# Tuning a nanobody against the aspartate carbamoyltransferase regulatory chain

A leucine on one of the target's helices stands out at this site, with the starting nanobody's CDR2 gathered around it. The target is the allosteric domain protein of the aspartate carbamoyltransferase regulatory chain.

Target sequence: MLTVDEILNGVVIDHITAGTGLGLYHMMELEKLHDASVALLQNVRSQKSGKKDIIKIEGDVSKLNFDILGYLDPKITITVIENGHIVNKIRPKQPQRLVNVIKCTNPRCVTSIEEGCDHIFTLTPSGRYRCVYCEQEFRVKP

Starting nanobody: DVQLQASGGGSVQAGGSLRLSCVASQNIGAFFETGWYRQVPGSQRERVALIILAVTGYAGSVEGRFTISRDNAKNSIYLQMNNLKPEDSAVYYCRARTGQEYWGQGTQVTVSS

Predicted structure:
């Protein structure tokens, strides 16, 4: 059993898809949190999925934004801990808009014709993301 | 420095299948984005498939026929290409990104009628 000290003030990013935790660490630039302690646990046993990754952060996380994780890994939960106590558990919701996360591939779209155009997708009722300019949908596969 | 080695290309009849492989020289789990692109001479390189963390996406022209996958234990990404068409003929490049991006040198796919 792999163990890490309990968090007093910070967050636990739990239920990360196994094998993606290091990528998430880099995507969120966690190496730049100089005043925080960060631990990445890989291939930890999960009762639900067999294996998961976990990131524990002790310190100030106020500048971190977890919303995109509702799209990129919907199983993720975030446990907020203050003074050694769980004060909130968050399951990031799929964001209503994605800006420059994915790119529209329709060659007739204005984003394919004009440089510097933001690639913006909005969430549809069916759970897919639709380009705001040409309405092409991007399929989401966990 | 990261090196990506693409392989698995070749010649195949329309309707056939190929599986492309791309092996990384470093831990592929460190990359939050990996994918496959293709280029026909005289055209821009176009995205075929990608993985961003737990999400995959495909170009509309290949959706349902191609499948991207990743195996961290083998430091590899794959592209399974089924029901190939002549318009799929191109040089296929793998790509990985963790801040900076890295490209493989490509593997030729040729689909005959």
């Amino acid at each position: 059993m792999l163990t890490v000290d309990e968090i007093l003030n910070g967050v636990v990013i739990d239920h990360i898809t196994a094998g993606t935790g290091l990528g998430l660490y880099h995507m969120m630039e966690l190496e730049k949190l100089h005043d925080a302690s960060v631990a990445l646990l890989q291939n930890v046993r999960s009762q639900k999925s067999g294996k998961k990754d976990i990131i524990k952060i002790e310190g100030d996380v106020s500048k971190l934004n977890f919303d995109i994780l509702g799209y990129l890994d919907p199983k993720i939960t975030i446990t907020v801990i203050e003074n050694g106590h769980i004060v909130n558990k968050i399951r990031p919701k799929q964001p209503q808009r994605l800006v420059n996360v994915i790119k529209c591939t329709n060659p007739r779209c204005v984003t394919s014709i004009e440089e510097g155009c933001d690639h913006i997708f909005t969430l549809t009722p069916s759970g897919r993301y639709r380009c705001v300019y040409c309405e092409q949908e991007f399929r989401v596969k966990p | 420095d990261v090196q990506l080695q693409a392989s698995g290309g070749g010649s195949v009849q329309a309707g056939g299948s190929l599986r492309l492989s791309c092996v990384a020289s470093q831990n592929i789990g460190a990359f939050f984005e990996t994918g496959w692109y293709r280029q026909v001479p005289g055209s821009q390189r176009e995205r075929v498939a990608l993985i961003i963390l737990a999400v995959t996406g495909y170009a509309g022209s290949v959706e349902g026929r191609f499948t991207i996958s990743r195996d961290n234990a083998k430091n590899s990404i794959y592209l399974q290409m089924n029901n190939l068409k002549p318009e799929d003929s191109a040089v296929y490049y793998c790509r990985a990104r963790t801040g900076q991006e890295y490209w493989g040198q490509g593997t030729q796919v040729t689909v005959s009628s």

Numbering runs sequentially along each chain and follows no antibody scheme. Every structure and outcome here is computed, and none comes from an assay.

That leucine is target L72, contacted by binder I52, L53, A54 and V55. CDR1 lies against the target helix carrying L22, G23 and M27, while binder framework residues R70 and N72 hydrogen-bond to the backbone of target G19. Each step mutates the reference, meaning the best design so far, and is compared with it.

## Step 1: I52V

The prediction flags I52V as probably looser than the reference. In CDR2, isoleucine rests against target L72, which the shorter valine hardly reaches. Binder A54 also loses its backbone hydrogen bond to that leucine, while binder R47 gains contact with target T105. The loop may have settled less favorably, though these changes do not establish a cause. I52 stays.

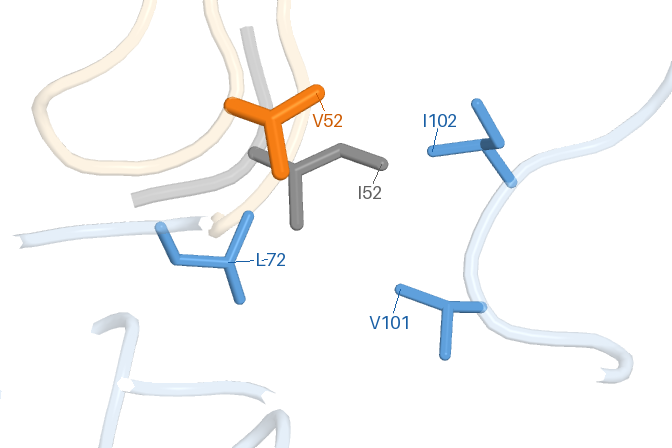
I52V beside target L72, V101 and I102, with the old side chain gray, the new one orange and target residues blue. Throughout, dashed lines are the polar contacts of just the one model drawn; the text follows the consensus of the predictions, so the two can differ.

## Step 2: A54Q

A54Q is predicted to weaken binding greatly. Glutamine keeps this CDR2 position's contacts with target T17 and D73, but the backbone hydrogen bond to target L72 disappears, as does the bond from binder R70 to target G19. A longer side chain plausibly pushes the neighboring surfaces apart, and alanine is kept.

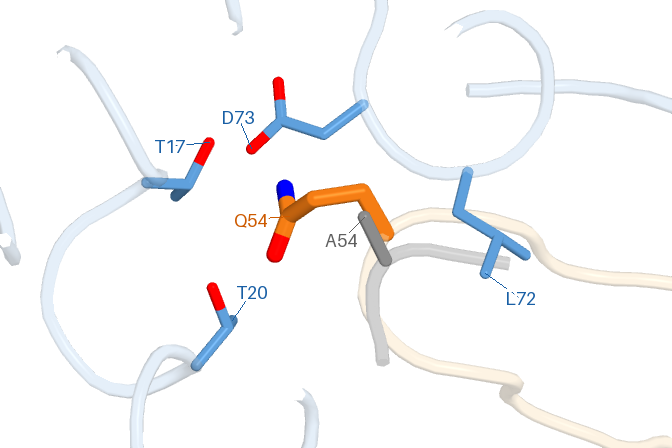
A54Q with target T17, T20, L72 and D73.

## Step 3: A30L

With A30L, the modeled association with the target seems to deteriorate. Alanine and leucine both lie against target L22 from this CDR1 position, so the contacts do not explain the loss. Offering more nonpolar surface to a nonpolar neighbor does not automatically help, and the mutation is dropped.

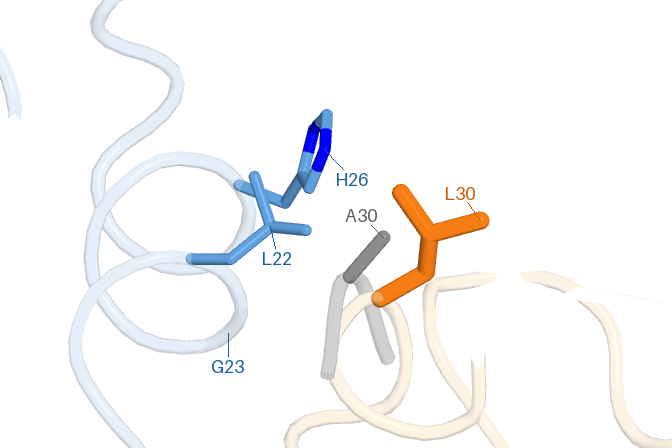
A30L near target L22, G23 and H26.

## Step 4: F32N

Modeling suggests that, upon F32N, the binder loses much of its affinity. The CDR1 phenylalanine covers target G23 and M27, whereas the asparagine variant cannot be placed reliably on the target. A helical glycine leaves a flat spot suited to an aromatic ring, which a small polar amide probably cannot cover. F32 remains.

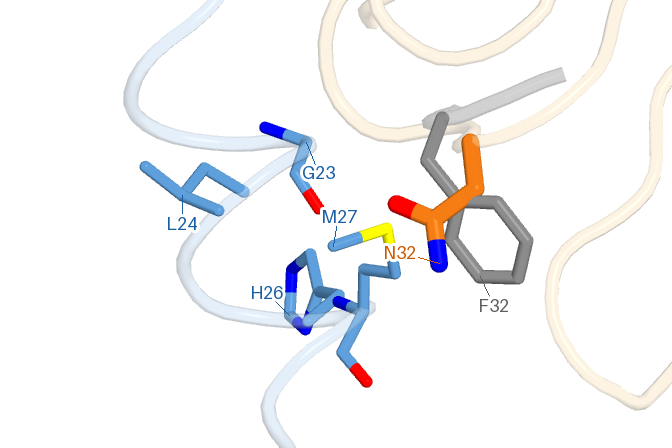
F32N laid onto the earlier design's pose, with target G23, L24, H26 and M27.

## Step 5: L53W

In this model, L53W appears to leave the binder far worse at binding the target. The CDR2 leucine nestles among target G23, L24, M27 and L72, bridging helices. With tryptophan, no dependable binding arrangement emerges. Its rigid double ring is hydrophobic but probably too large for this space, and the reference is unchanged.

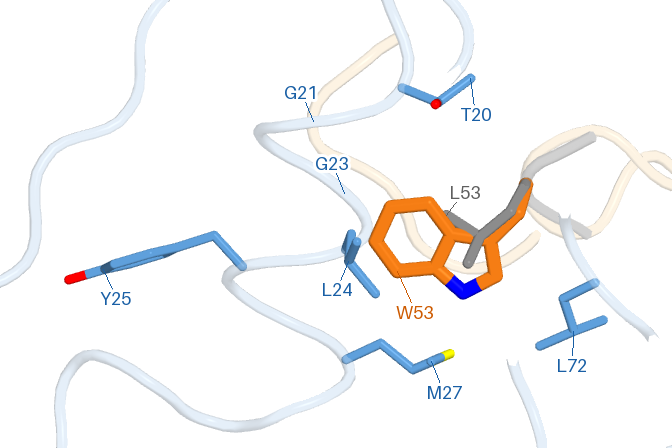
L53W overlaid on the earlier design's pose, among target residues including G23, L24, M27 and L72.

## Step 6: L53D

The prediction flags L53D as probably much looser than the reference. Aspartate is close to leucine in size, but it would bring a charge into the nonpolar patch around target L24, M27 and L72. The variant's placement is uncertain, so the cost of stripping water from that charge is only a likely explanation. Leucine stays.

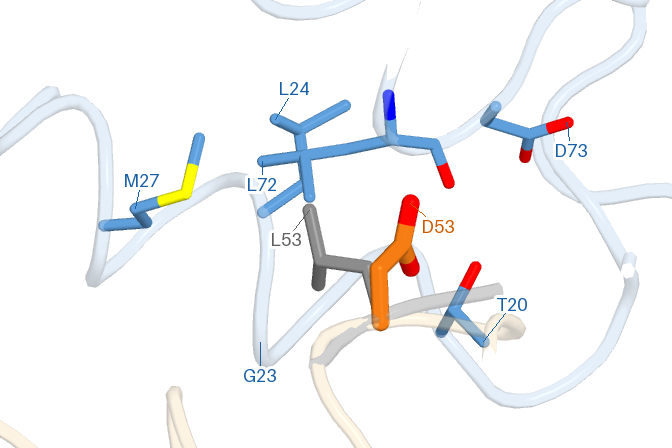
L53D laid onto the earlier design's pose, with target T20, G23, L24, M27, L72 and D73.

## Step 7: I52A

I52A has essentially no effect on predicted binding. Alanine gives up most of the contact with target L72. Elsewhere, binder R47 meets target T105, and binder R95 approaches the similarly charged target K103. Since alanine is tolerated where valine is not, lost packing alone cannot explain step 1. With no gain, I52 is retained.

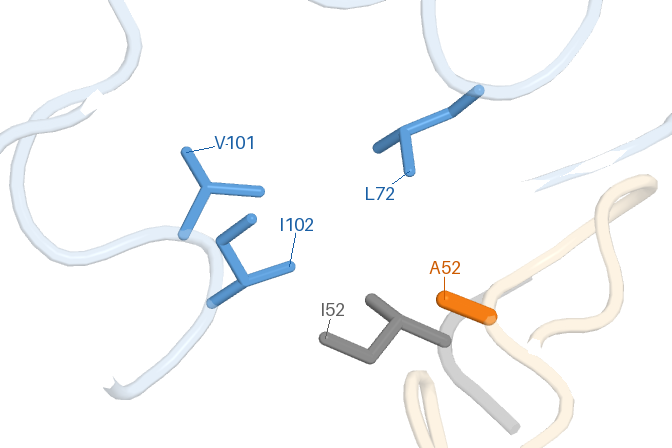
I52A beside target L72, V101 and I102.

## Step 8: L53N

With L53N, the computed association seems to deteriorate sharply. Leucine's fit against target G23, L24, M27 and L72 gives way to a complex too uncertain to interpret. Asparagine is neutral, so charge cannot be the whole problem here. Taken together, the substitutions suggest that this position needs both nonpolar character and moderate size. L53 stays.

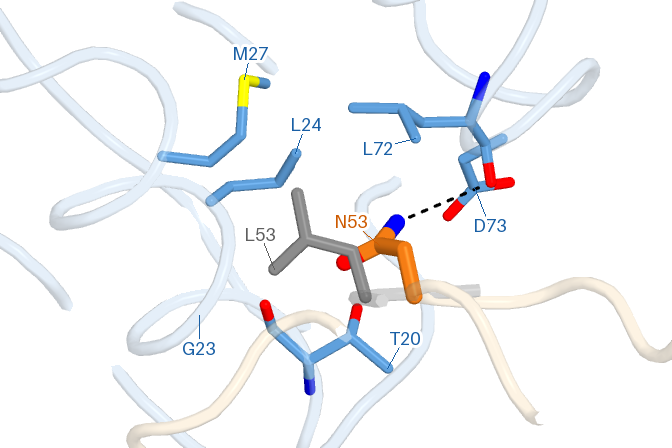
L53N with target T20, G23, L24, M27, L72 and D73.

## Step 9: G57E

Modeling suggests that, upon G57E, the binder gains affinity. The CDR2 glycine only grazes target F138 and R139. Glutamate lies against target F138 and hydrogen-bonds to target Y71. It seems to fill unused space with suitable chemistry, since its methylene groups can rest on an aromatic ring while its carboxylate accepts a hydrogen bond. G57E is carried forward in the new reference.

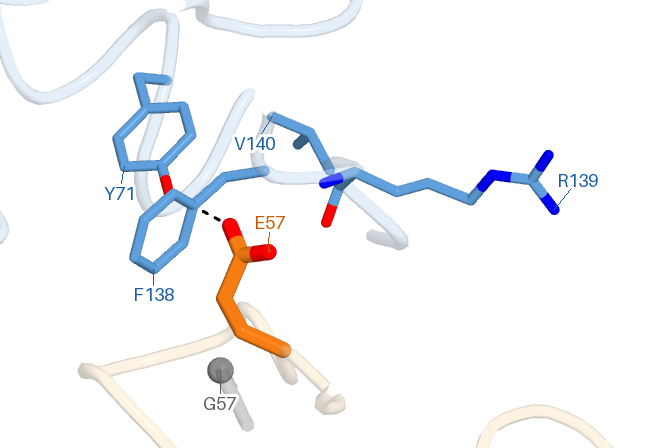
G57E with target Y71, F138, R139 and V140.

## Step 10: G29L

In this model, G29L appears to leave the binder much worse at binding the target. This CDR1 position keeps its backbone hydrogen bond with target G23, and leucine adds contact with target G19. However, binder N72 loses its hydrogen bond to that same G19. The added bulk may disturb a close backbone approach, and glycine is kept.

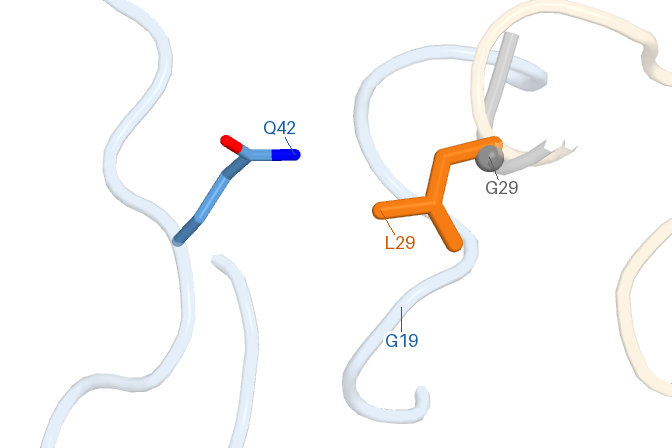
G29L near target G19 and Q42.

## Step 11: I52M

The prediction flags I52M as probably indistinguishable from the reference. Methionine trades contact with target L72 for target I102. Binder L53 gains target T20 and loses target M27, while binder F32 loses target G23. The packing seems to be redistributed without net benefit, and the mutation is not adopted.

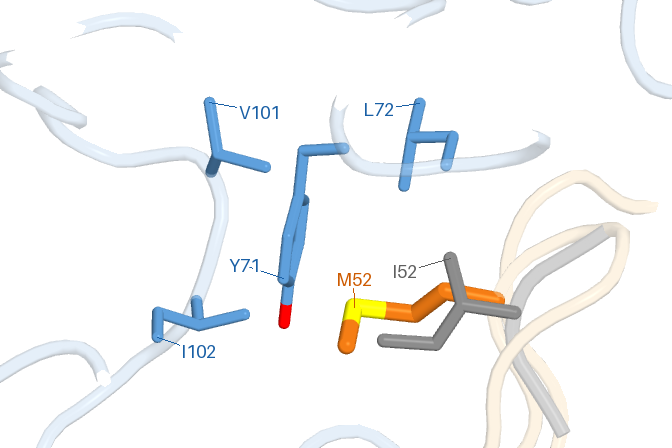
I52M with target Y71, L72, V101 and I102.

## Step 12: I52D

I52D is predicted to weaken binding severely. Where isoleucine leans on target L72, aspartate yields no trustworthy model of the complex. This position accepts alanine and methionine, so the likely difficulty is a charge beside nonpolar target L72 and I102. The reference keeps I52.

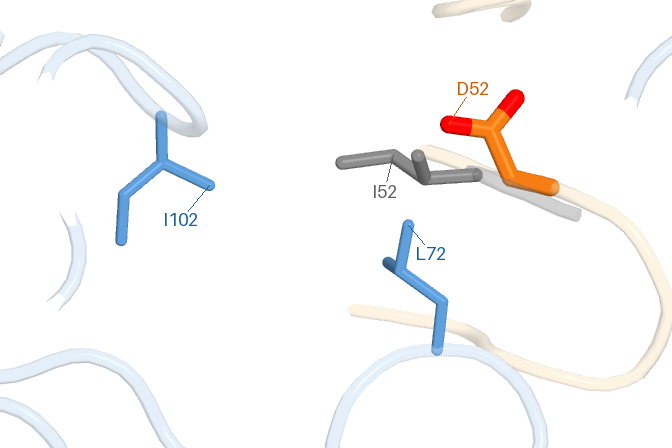
I52D overlaid on the earlier design's pose, with target L72 and I102.

## Step 13: A54L

With A54L, the modeled association seems to deteriorate markedly. Leucine touches target T20 as well as T17 and D73, and binder F32 and I52 gain target H26 and I102, respectively. Yet the hydrogen bonds lost with glutamine vanish again, from this position to target L72 and from binder R70 to target G19. Polar and nonpolar replacements fare alike, which points to size as the problem. A54 stays.

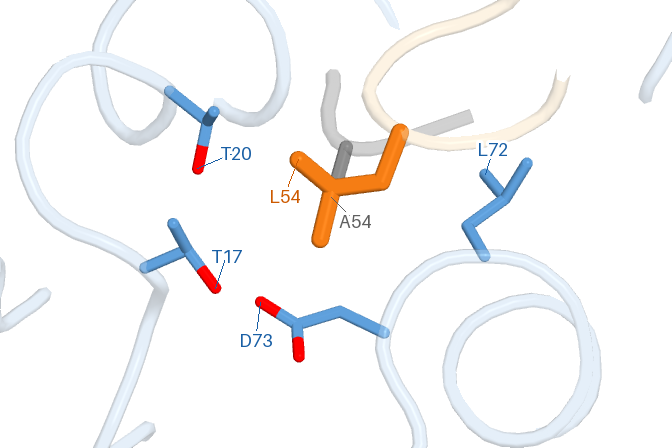
A54L with target T17, T20, L72 and D73.

## Step 14: V55I

Modeling suggests that, upon V55I, the binder retains about the same affinity. The CDR2 valine contacts target Y71, L72 and V140, and isoleucine keeps all but V140. The extra carbon apparently adds nothing useful, and the reference is unchanged.

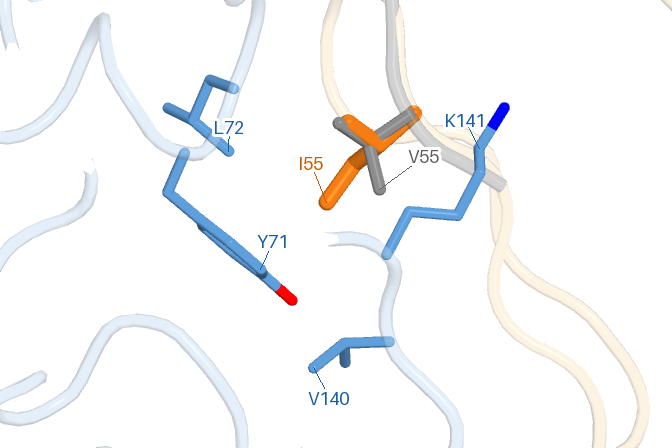
V55I beside target Y71, L72, V140 and K141.

## Step 15: V55G

In this model, V55G appears to leave the binder better at binding the target. Glycine surrenders valine's packing against target Y71, L72 and V140. The hydrogen bonds from binder A54 to target L72 and from binder E57 to target Y71 also go, so neither seems indispensable.

In exchange, binder Q44 meets target P107, binder R47 hydrogen-bonds to target T105, and binder E57 reaches target R139. Glycine's small size and flexibility may let the nanobody settle with its framework better engaged. V55G joins G57E in the reference.

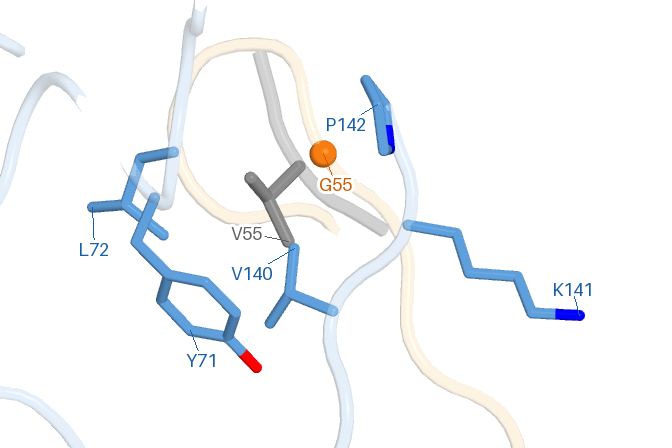
V55G with target Y71, L72, V140, K141 and P142.

## Step 16: G55R

The prediction flags G55R as probably looser than the reference. Arginine restores packing with target Y71, L72 and V140, and hydrogen bonds form to the backbones of Y71 and L72. Binder E57 also regains its bond to target Y71. However, the framework contacts just gained by binder Q44 and R47 are lost, along with the backbone bond between binder T56 and target K141. Local gains seem to cost the wider fit, and G55 stays.

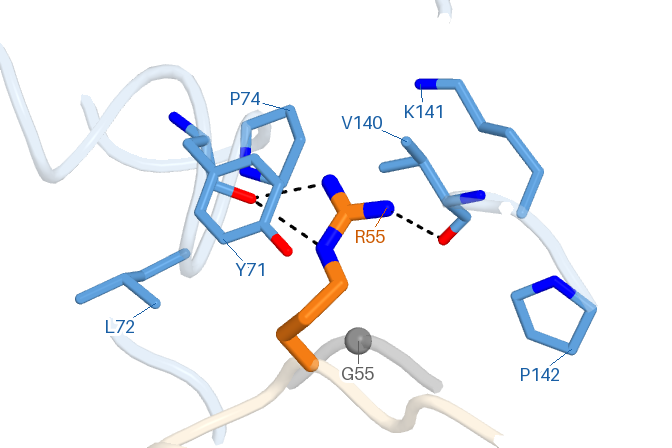
G55R with target Y71, L72, P74, V140, K141 and P142.

## Step 17: F31L

F31L is predicted to weaken binding. The CDR1 phenylalanine only brushes target G23, and leucine makes no consistent contact. Binder R97, in CDR3, now lies near target K103, a potentially repulsive pairing. The ring may help shape the binder's loops, but its direct contacts explain little. F31 is kept.

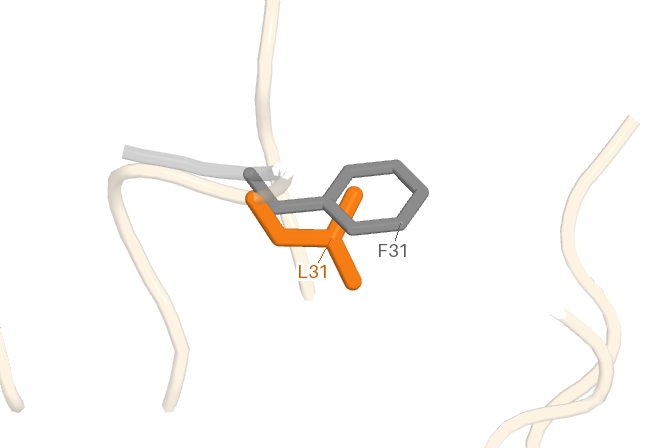
F31L, with no target residue close enough to be drawn.

## The resulting design

The best design overall is G57E+V55G, predicted to bind far better than the starting nanobody, with a confidently modeled interface.

Final sequence: DVQLQASGGGSVQAGGSLRLSCVASQNIGAFFETGWYRQVPGSQRERVALIILAGTEYAGSVEGRFTISRDNAKNSIYLQMNNLKPEDSAVYYCRARTGQEYWGQGTQVTVSS

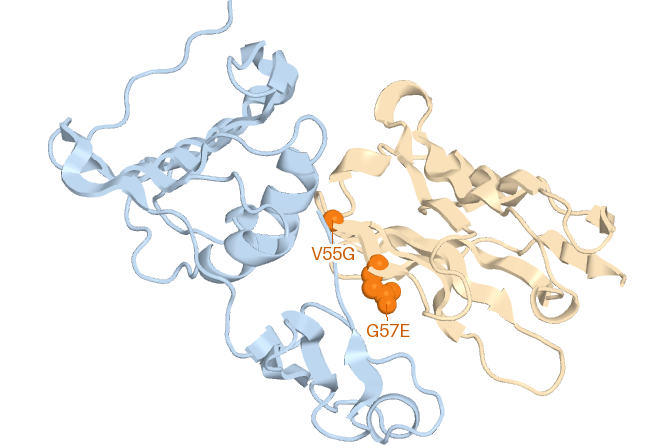
The whole final complex, with the target pale blue, the binder pale orange and the changes G57E+V55G as orange spheres.

## What this target wants from a binder

The predictions favor a nonpolar core, with an aromatic ring at binder position 32 over target G23 and M27, and a leucine at 53 between target L24, M27 and L72. Around it, they favor small binder residues: glycine at 29 and 55, and alanine at 30 and 54. Position 57 has room for a glutamate along target F138, R139 and V140. Binder position 52 accepts isoleucine, alanine or methionine, though valine fares worse, and 31 prefers phenylalanine to leucine.

The favored fit also preserves the hydrogen bonds from binder T56 to target K141 and from binder R70 and N72 to target G19. On the binder, the predictions argue against small polar residues at 32 and 53, aspartate at 52, tryptophan at 53, arginine at 55, and added bulk at 29, 30 or 54, even where it creates new contacts.